Mutating an antibody Fv against a Thermotogota DUF1659 protein

The target is a DUF1659 domain-containing protein from Thermotogota: MALGDTVVVGENEKRLSLLWDTGAVDENGDPVTRRQTIRVEATASDQDCYDIAYTLASLTTYTLVDISVSESTPLGPIT

The starting Fv, with VH and VL each numbered sequentially: VH: QVQLVQSGAEVKKPGASVKVSCKASGYTSRYDAFHWVRQAPGQGLEWIGKILIATLMTHFNQKFEDRATLTVDRSTSTVYMELSSLRSEDTAVYYCAKKTLKGKIYWGQGTTVTVSS VL: DIQMTQSPSSLSASVGDRVTITCRTSGNIYIRVAWYQQKPGKAPKLLIYNVKKLGDAVPSRFSGSGSGTDYTLTISSLQPEDFATYYCQHEYRRLWTFGGGTKVEIK

The predicted pose of the binder on its target:
């Protein structure tokens, strides 16, 4: 692999990241939170991702504090 | 320096609606929640509901679920509570409170709402 | 539903006294508890959050403790400025519930 070689562009990946506040405190008085990451179809819309998160929030007593979406496209090695 | 400044006193008739504003100055994290609490004259504190800043999801005391609406104007860093179908029993001081993810809580100065015929 | 009972509803004490105020829940669960001081005509002031953490600029004579169903606020040596009404508050399943309050009066 050398500078200037042709890159191979990998398959786009889309992830939904959810930050949950459990409502508990640990022994030090710090809040207990959990981050959940869900792989979704690259074609899923932002609205689809929000609707998934909303539905998951309705199935738990945890508070959904944050919803974010990230996309990554791996850049592969040379040929 | 977190400060919450609420709108001024309101006098309303039964059946009307009231909309109270709460403007946050200083830092507000996307992880913060804004709560609304009221206190009738001579009574204790009563929770109305909350809104999450990042998700705009709301949770309410069941007593208020049908009458209360919480909204956020992010461009002005202002949270609003609207209470509809007012009755004399709704006469109270209404407070906003910001809760951080770490659990600290900051209170507004309160807004007196008087409902009388 | 989880009920929160604050006791006593009022107490009389002298400057220098140790004061303890209790909140009890109807369920045996770990919950977030906060304690507030309120003086007439003023907004509540945060004293203790997350059961035992001291709020900003709060004197160290205030402390919080508890677990399970029982939570306490302690004032180790009551000062003249501590005569006020005190409220506990818990967060359980995303909901806030306040205790009924404790009025601390001069003896």
């Amino acid at each position: 692999m050398a500078l200037g070689d042709t890159v191979v562009v990998g398959e786009n990946e889309k992830r939904l990241s959810l930050l949950w506040d459990t409502g508990a405190v640990d022994e030090n008085g710090d809040p207990v939170t959990r981050r959940q990451t869900i792989r979704v179809e690259a074609t899923a819309s932002d609205q689809d991702c929000y609707d998934i998160a909303y539905t998951l929030a309705s199935l738990t007593t945890y508070t959904l504090v944050d919803i974010s979406v990230s996309e990554s496209t791996p850049l592969g090695p040379i040929t | 320096q977190v400060q919450l400044v609420q709108s001024g006193a309101e006098v309303k008739k039964p059946g009307a609606s009231v909309k109270v504003s709460c403007k946050a100055s200083g830092y507000t994290s996307r992880y913060d929640a804004f709560h609304w609490v009221r206190q009738a004259p001579g009574q204790g504190l009563e929770w109305i509901g909350k809104i999450l800043i990042a998700t705009l999801m709301t949770h309410f005391n069941q007593k208020f679920e049908d009458r209360a609406t919480l909204t956020v104007d992010r461009s002005t860093s202002t949270v609003y509570m609207e209470l509809s179908s007012l009755r004399s029993e709704d006469t109270a001081v209404y407070y906003c409170a910001k809760k951080t993810l770490k659990g600290k809580i900051y209170w507004g100065q309160g807004t007196t709402v008087t409902v009388s015929s | 539903d989880i009920q929160m009972t604050q006791s006593p509803s009022s107490l009389s004490a002298s400057v220098g006294d140790r004061v303890t105020i209790t909140c009890r829940t109807s369920g045996n669960i770990y919950i977030r508890v906060a304690w507030y001081q309120q003086k007439p005509g003023k907004a509540p002031k945060l004293l203790i959050y997350n059961v035992k953490k001291l709020g900003d600029a709060v004197p160290s004579r205030f402390s919080g403790s508890g677990s399970g169903t029982d939570y306490t606020l302690t004032i180790s040596s009551l000062q003249p400025e501590d005569f006020a009404t005190y409220y506990c508050q818990h967060e359980y399943r995303r909901l806030w519930t306040f205790g009924g309050g404790t009025k601390v009066e001069i003896k």

All structures and binding outcomes here were computed, not measured.

The first design was VH Y31Q + VH L101W. The predicted verdict was an impaired binder, so the starting Fv remained the working design. Q31 hydrogen-bonded to target D66 but gave up the tyrosine's contact with target L19. W101 reached L19 instead, while losing target D21. Either change could have been responsible.

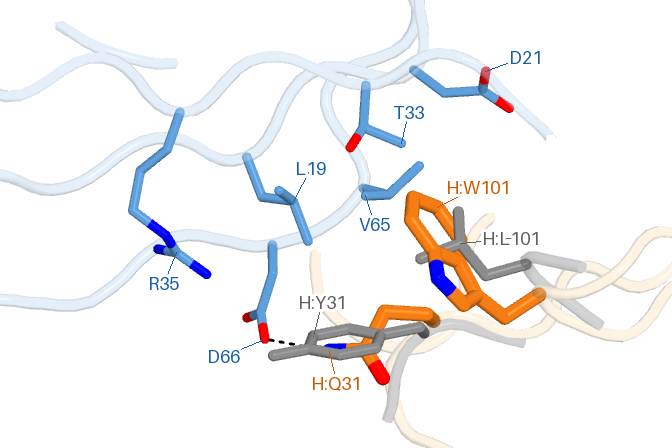
VH L101W and VH Y31Q near target L19, D21, T33, V65 and D66, with old side chains gray, new ones orange and target residues blue. Throughout, dashed lines are the polar contacts of just the one model drawn; the text goes by what most predictions agree on, which may be fewer bonds.

With VH R30K + VH T55S + VL N50L, predicted affinity was roughly preserved, and the working design stood. K30 lost the salt bridge to target D66, and VL L50 traded target V25 and G29 for P31. S55 made new hydrogen bonds to the backbone of target L64 and V65, which may have compensated.

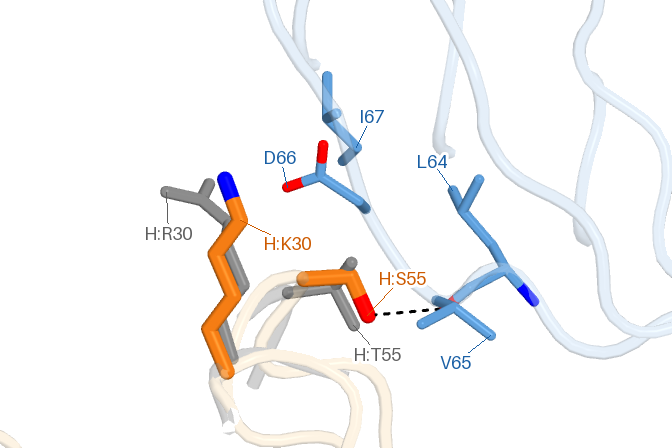
VH T55S and VH R30K beside target L64, V65, D66 and I67.

For VH Y31R + VL Y30E, the model expected binding to rise, and this became the working design. R31 kept the tyrosine's contacts with target L19 and D66 and added a salt bridge to D66, despite lying near the positive target R35. E30 only grazed target G23, so the salt bridge was the likelier explanation.

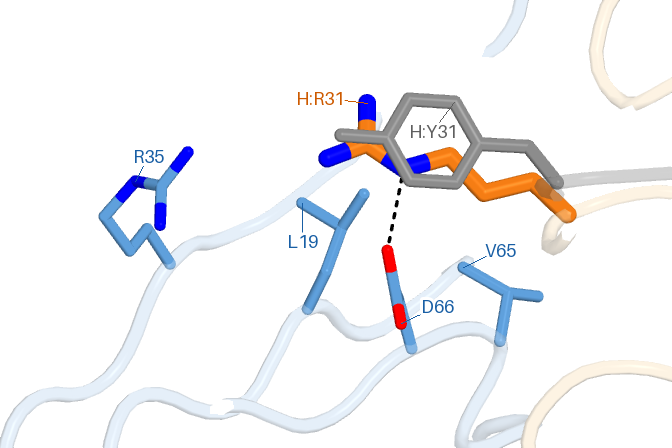
VH Y31R among target L19, R35, V65 and D66.

The VH R31Y + VL R93P variant was predicted to bind more weakly than the working design. The restored tyrosine lay against target L19, V65 and D66 but could not form a salt bridge. P93 still touched target T61, although neighboring VL R94 lost its hydrogen bond to the target A57 backbone.

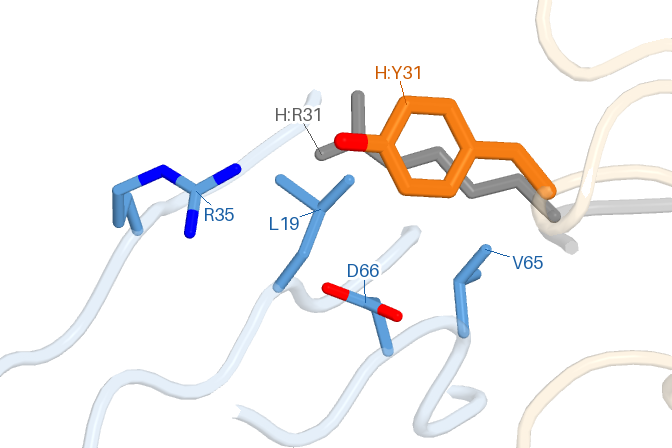
VH R31Y among target L19, R35, V65 and D66.

After VH A54G + VL N50D + VL K52A, the Fv was expected to bind much more loosely. G54 lost contact with target D66, and the VL mutations removed hydrogen bonds to the backbone of target G29 and E27. They also shifted the charge toward negative beside an acidic target loop, probably adding repulsion.

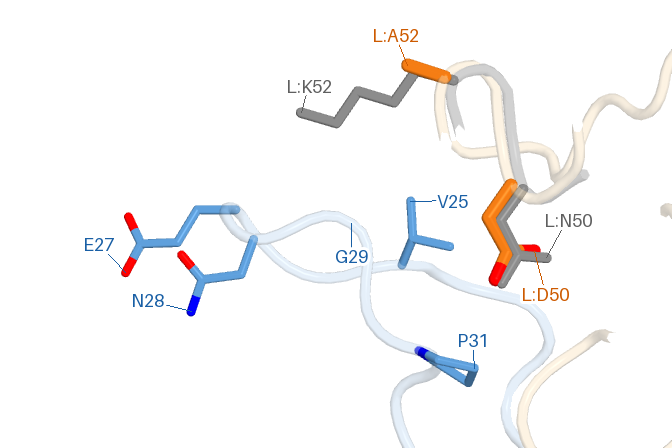
VL N50D and VL K52A beside target V25, E27, N28, G29 and P31.

The predicted call for VH R31V + VH L101G + VL R32M was a large loss. No reliable complex emerged, so only the old contacts offered clues. The arginines had formed salt bridges with target D66 and D21, and L101 had rested against target D21, T33 and V65, which glycine has no side chain to cover.

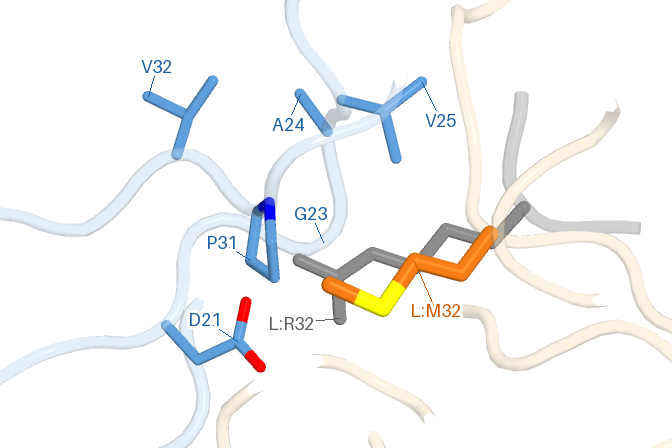
VL R32M with target D21, G23, A24, V25 and P31.

Next came VL I31P + VL R32Y, which the model judged an impaired binder. The proline widened its contact with target G23 to V25. Y32 still lay along that loop, but offered target D21 a neutral hydrogen bond in place of a salt bridge and lost the bond to the target A24 backbone. Shape alone apparently did not replace the arginine.

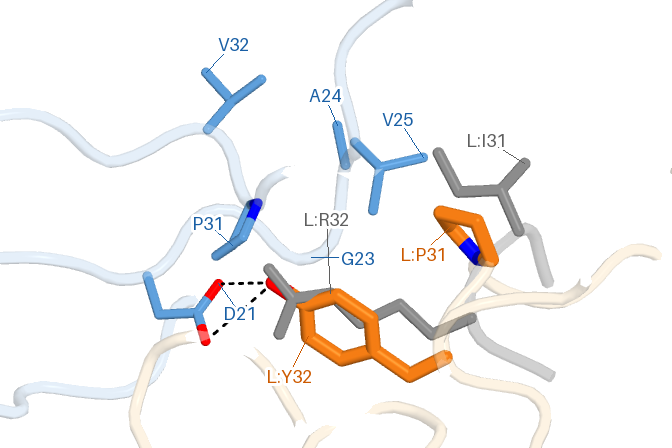
VL R32Y and VL I31P against target D21, G23, A24, V25 and P31.

With VH R31G + VL I31F + VL N50D, predicted affinity dropped sharply, and the model could not place the Fv with confidence. Glycine removed a salt bridge to target D66, phenylalanine added bulk near target V25, and aspartate again faced the acidic loop. Their separate effects could not be resolved.

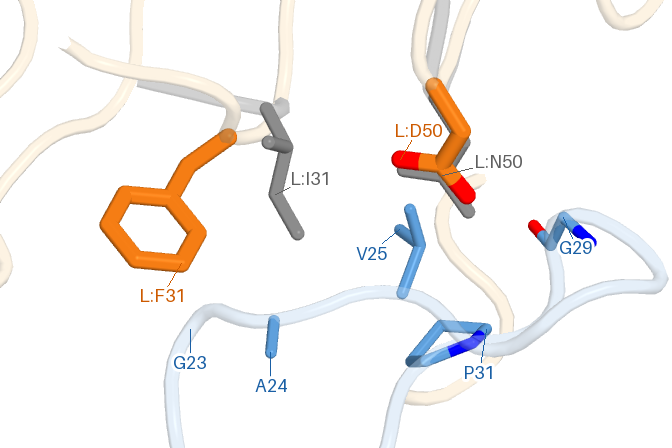
VL N50D and VL I31F near target G23, A24, V25, G29 and P31.

For VH R30Y + VH L52S + VL R32L, binding was expected to fall steeply, with no dependable binding geometry. The original residues had engaged target D66, T63 and D21, respectively. Stripping positive charge from the partners of both aspartates was a plausible cause.

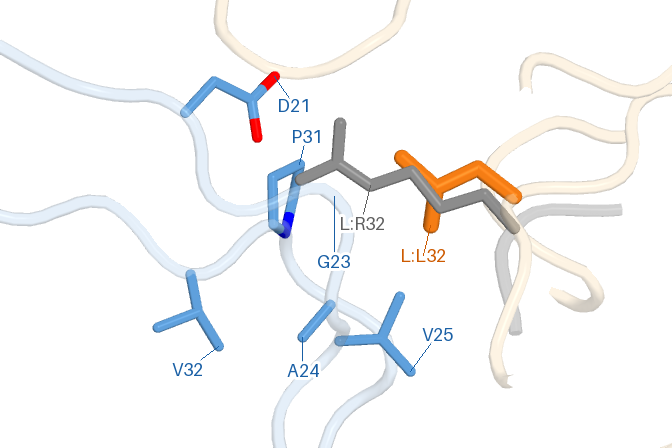
VL R32L with target D21, G23, A24, V25 and P31.

The VH L52I + VL R32H + VL N50D variant was a far weaker predicted binder than the working design, and its placement was uncertain. Histidine is shorter than arginine and mostly neutral, so it probably paired poorly with target D21. The aspartate near target G29 and the altered branching beside target T63 may also have contributed.

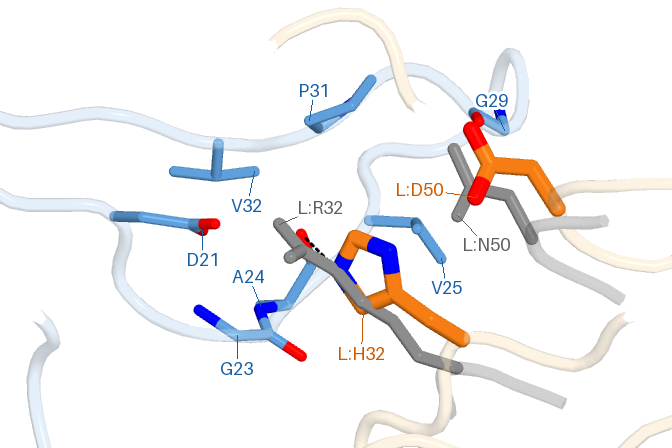
VL R32H and VL N50D near target D21, G23, V25, G29 and P31.

After VH L101H + VL R94F, the Fv was expected to bind far more loosely, and the model gave no trustworthy arrangement. R94 had hydrogen-bonded to the backbone of target A57, T60 and Y62, where a helix gives way to a loop, and a phenylalanine ring cannot do that. H101 also put a polar ring where leucine had met target V65.

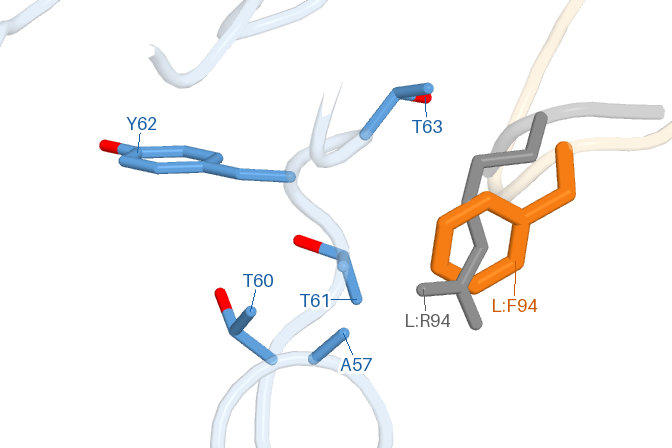
VL R94F beside target A57, T60, T61, Y62 and T63.

The predicted call for VH L52Q + VL R94K was a gain, and both mutations entered the working design. Q52 touched target T63 as leucine had. K94 kept the hydrogen bonds to target A57 and T60 but lost Y62 and T63. Its amine evidently could serve the backbone carbonyls, though the contacts did not explain the improvement.

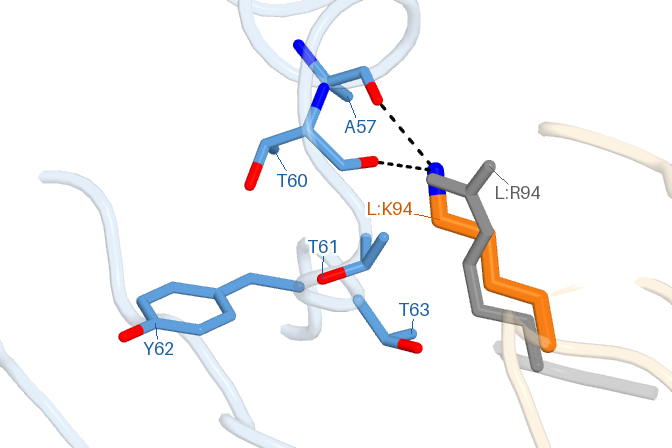
VL R94K beside target A57, T60, T61, Y62 and T63.

For VH K50Y + VL N50R, the modeled verdict was an impaired binder. VH position 50 only brushed target T63 before and after. VL R50 gained a salt bridge to target D30, but VL K53 lost its own, and VL K52 lost its bond to the target E27 backbone. The arginine seemed to displace existing interactions.

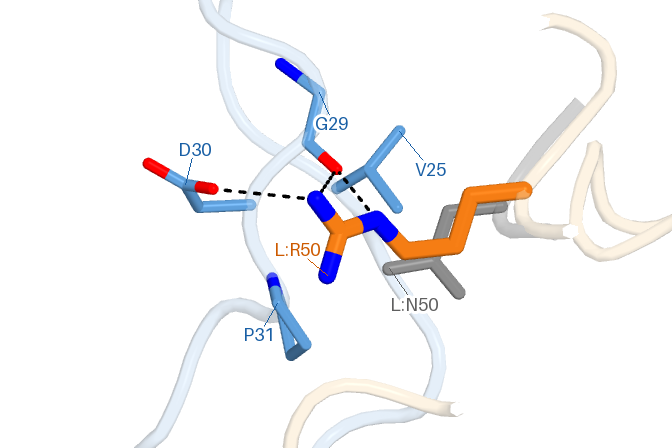
VL N50R with target V25, G29, D30 and P31.

With VL I29D + VL V51M + VL R93G, predicted affinity climbed, and this became the working design. Positions 29 and 51 had no stable target contact before or after, and G93 largely withdrew from target T61. VH M57 gained contacts with target Y50 and L64, while some others were lost. The benefit may have been indirect, perhaps through loop shape.

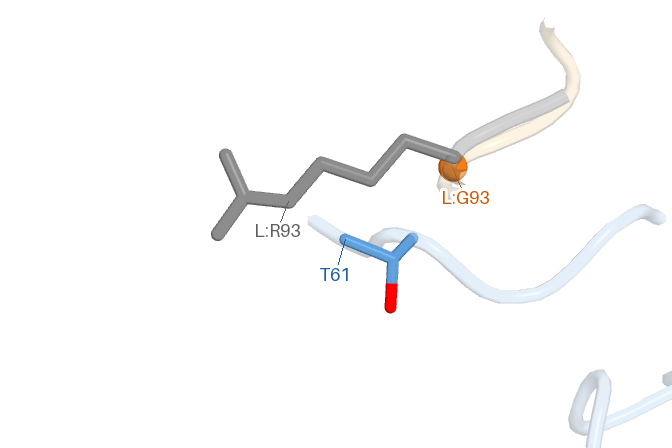
VL R93G next to target T61.

For VH R31K + VH L101F + VH K102L, the model expected binding to fall. K31 kept the positive charge but touched target L19 and V65 without the salt bridge to D66. F101 lost target D21, as tryptophan had. Closer contact between L102 and target P31 apparently did not make up the difference.

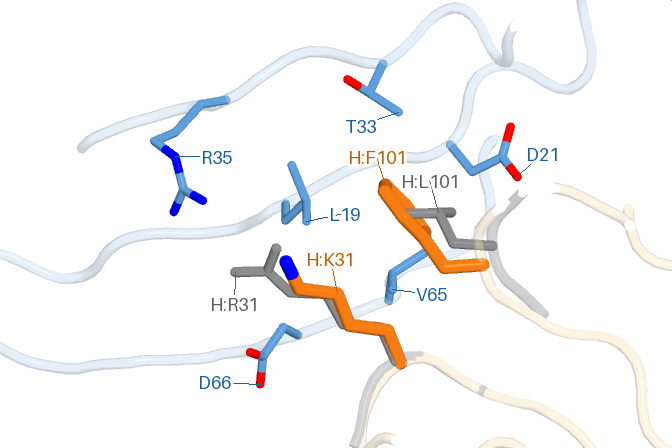
VH L101F and VH R31K near target L19, D21, T33, V65 and D66.

The VH R30H + VL G93L variant was predicted to be weaker than the working design. H30 reduced the salt bridge with target D66 to a hydrogen bond. L93 restored contact with target T61, while VH T55 and VH M57 lost target I67 and Y50, respectively. Filling the space by T61 brought no evident benefit.

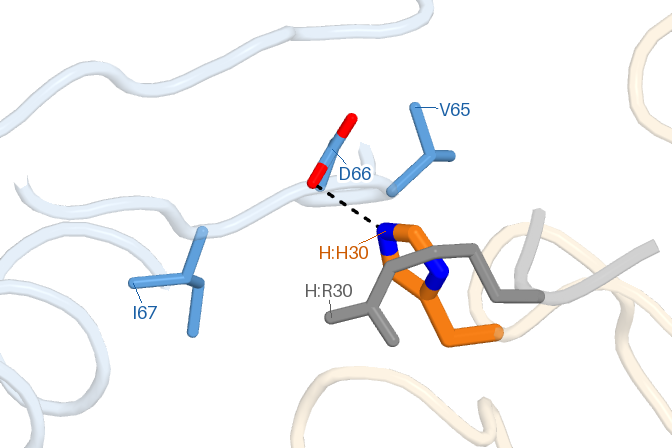
VH R30H beside target V65, D66 and I67.

After VL E30Y + VL R32I + VL G93S, the Fv was expected to bind more loosely. I32 still touched target G23 and V25, but lost the D21 salt bridge and the hydrogen bonds to the loop backbone. Y30 also lost the bond that E30 by then made to the target A24 backbone. These polar losses probably outweighed the contact S93 made with target T61.

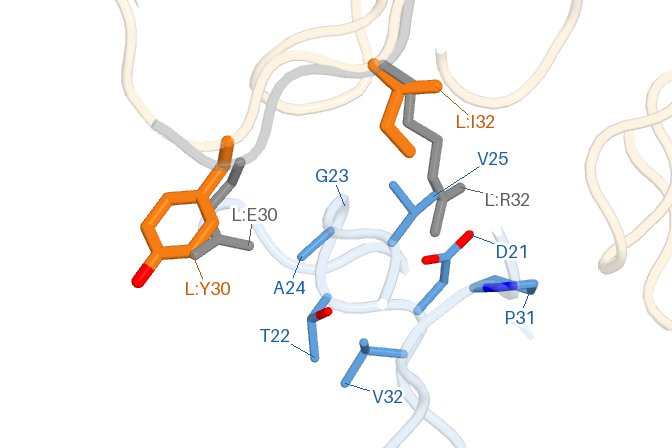
VL R32I and VL E30Y along target D21, G23, A24, V25 and P31.

The predicted call for VL N50Y + VL Y92F was essentially no change, so the working design stood. VL Y50 lay against target V25 and P31, and VL K53 picked up the hydrogen bond to the target G29 backbone that asparagine had made. F92 gave up only a marginal contact with target T61.

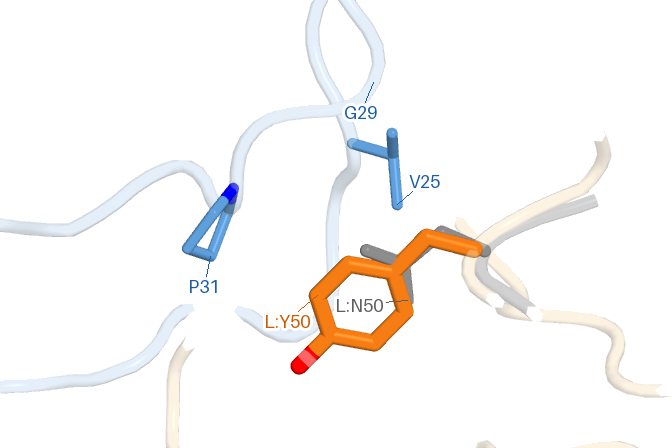
VL N50Y with target V25, G29 and P31.

The best design overall carried VH Y31R + VH L52Q + VL I29D + VL Y30E + VL V51M + VL R93G + VL R94K. It was predicted to bind far better than the starting Fv, with moderate confidence in the modeled interface.

Its sequence was: VH: QVQLVQSGAEVKKPGASVKVSCKASGYTSRRDAFHWVRQAPGQGLEWIGKIQIATLMTHFNQKFEDRATLTVDRSTSTVYMELSSLRSEDTAVYYCAKKTLKGKIYWGQGTTVTVSS VL: DIQMTQSPSSLSASVGDRVTITCRTSGNDEIRVAWYQQKPGKAPKLLIYNMKKLGDAVPSRFSGSGSGTDYTLTISSLQPEDFATYYCQHEYGKLWTFGGGTKVEIK

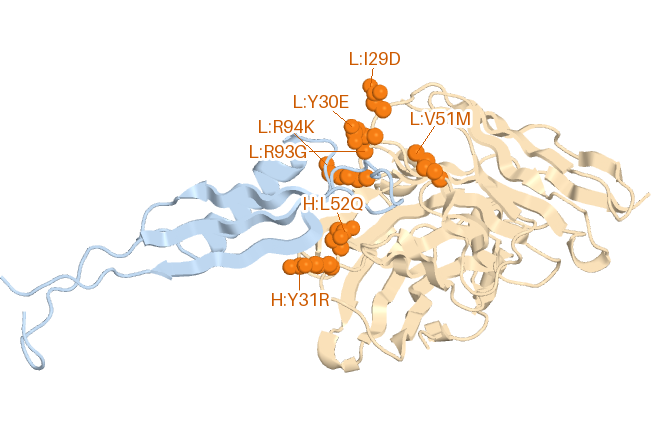
The whole final complex, with the target pale blue, the binder pale orange and side chains that differ from the start as orange spheres.

Mutations always came in groups, so the preferences at single positions are inferences. Above all, the predictions favored arginines facing the target's aspartates: VH R30 and R31 at D66, and VL R32 at D21, where it also hydrogen-bonded to the loop backbone. Every design replacing VH R31 or VL R32 fared worse. VL K53 supplied another salt bridge, to target D30.

The predictions also favored leucine at VH 101 against target T33 and V65, and lysine or arginine at VL 94 for the backbone of target A57 and T60. VH T55 and M57 covered the hydrophobic surface around target Y50, Y54, L64 and I67. VL 50 accepted neutral asparagine, leucine or tyrosine, and VL 93 did well as glycine.

The changes to avoid, by these predictions, were a ring or glycine at VH 101, phenylalanine at VL 94, neutral replacements for the salt-bridging arginines, and a charge at VL 50, especially aspartate beside the target's acidic loop.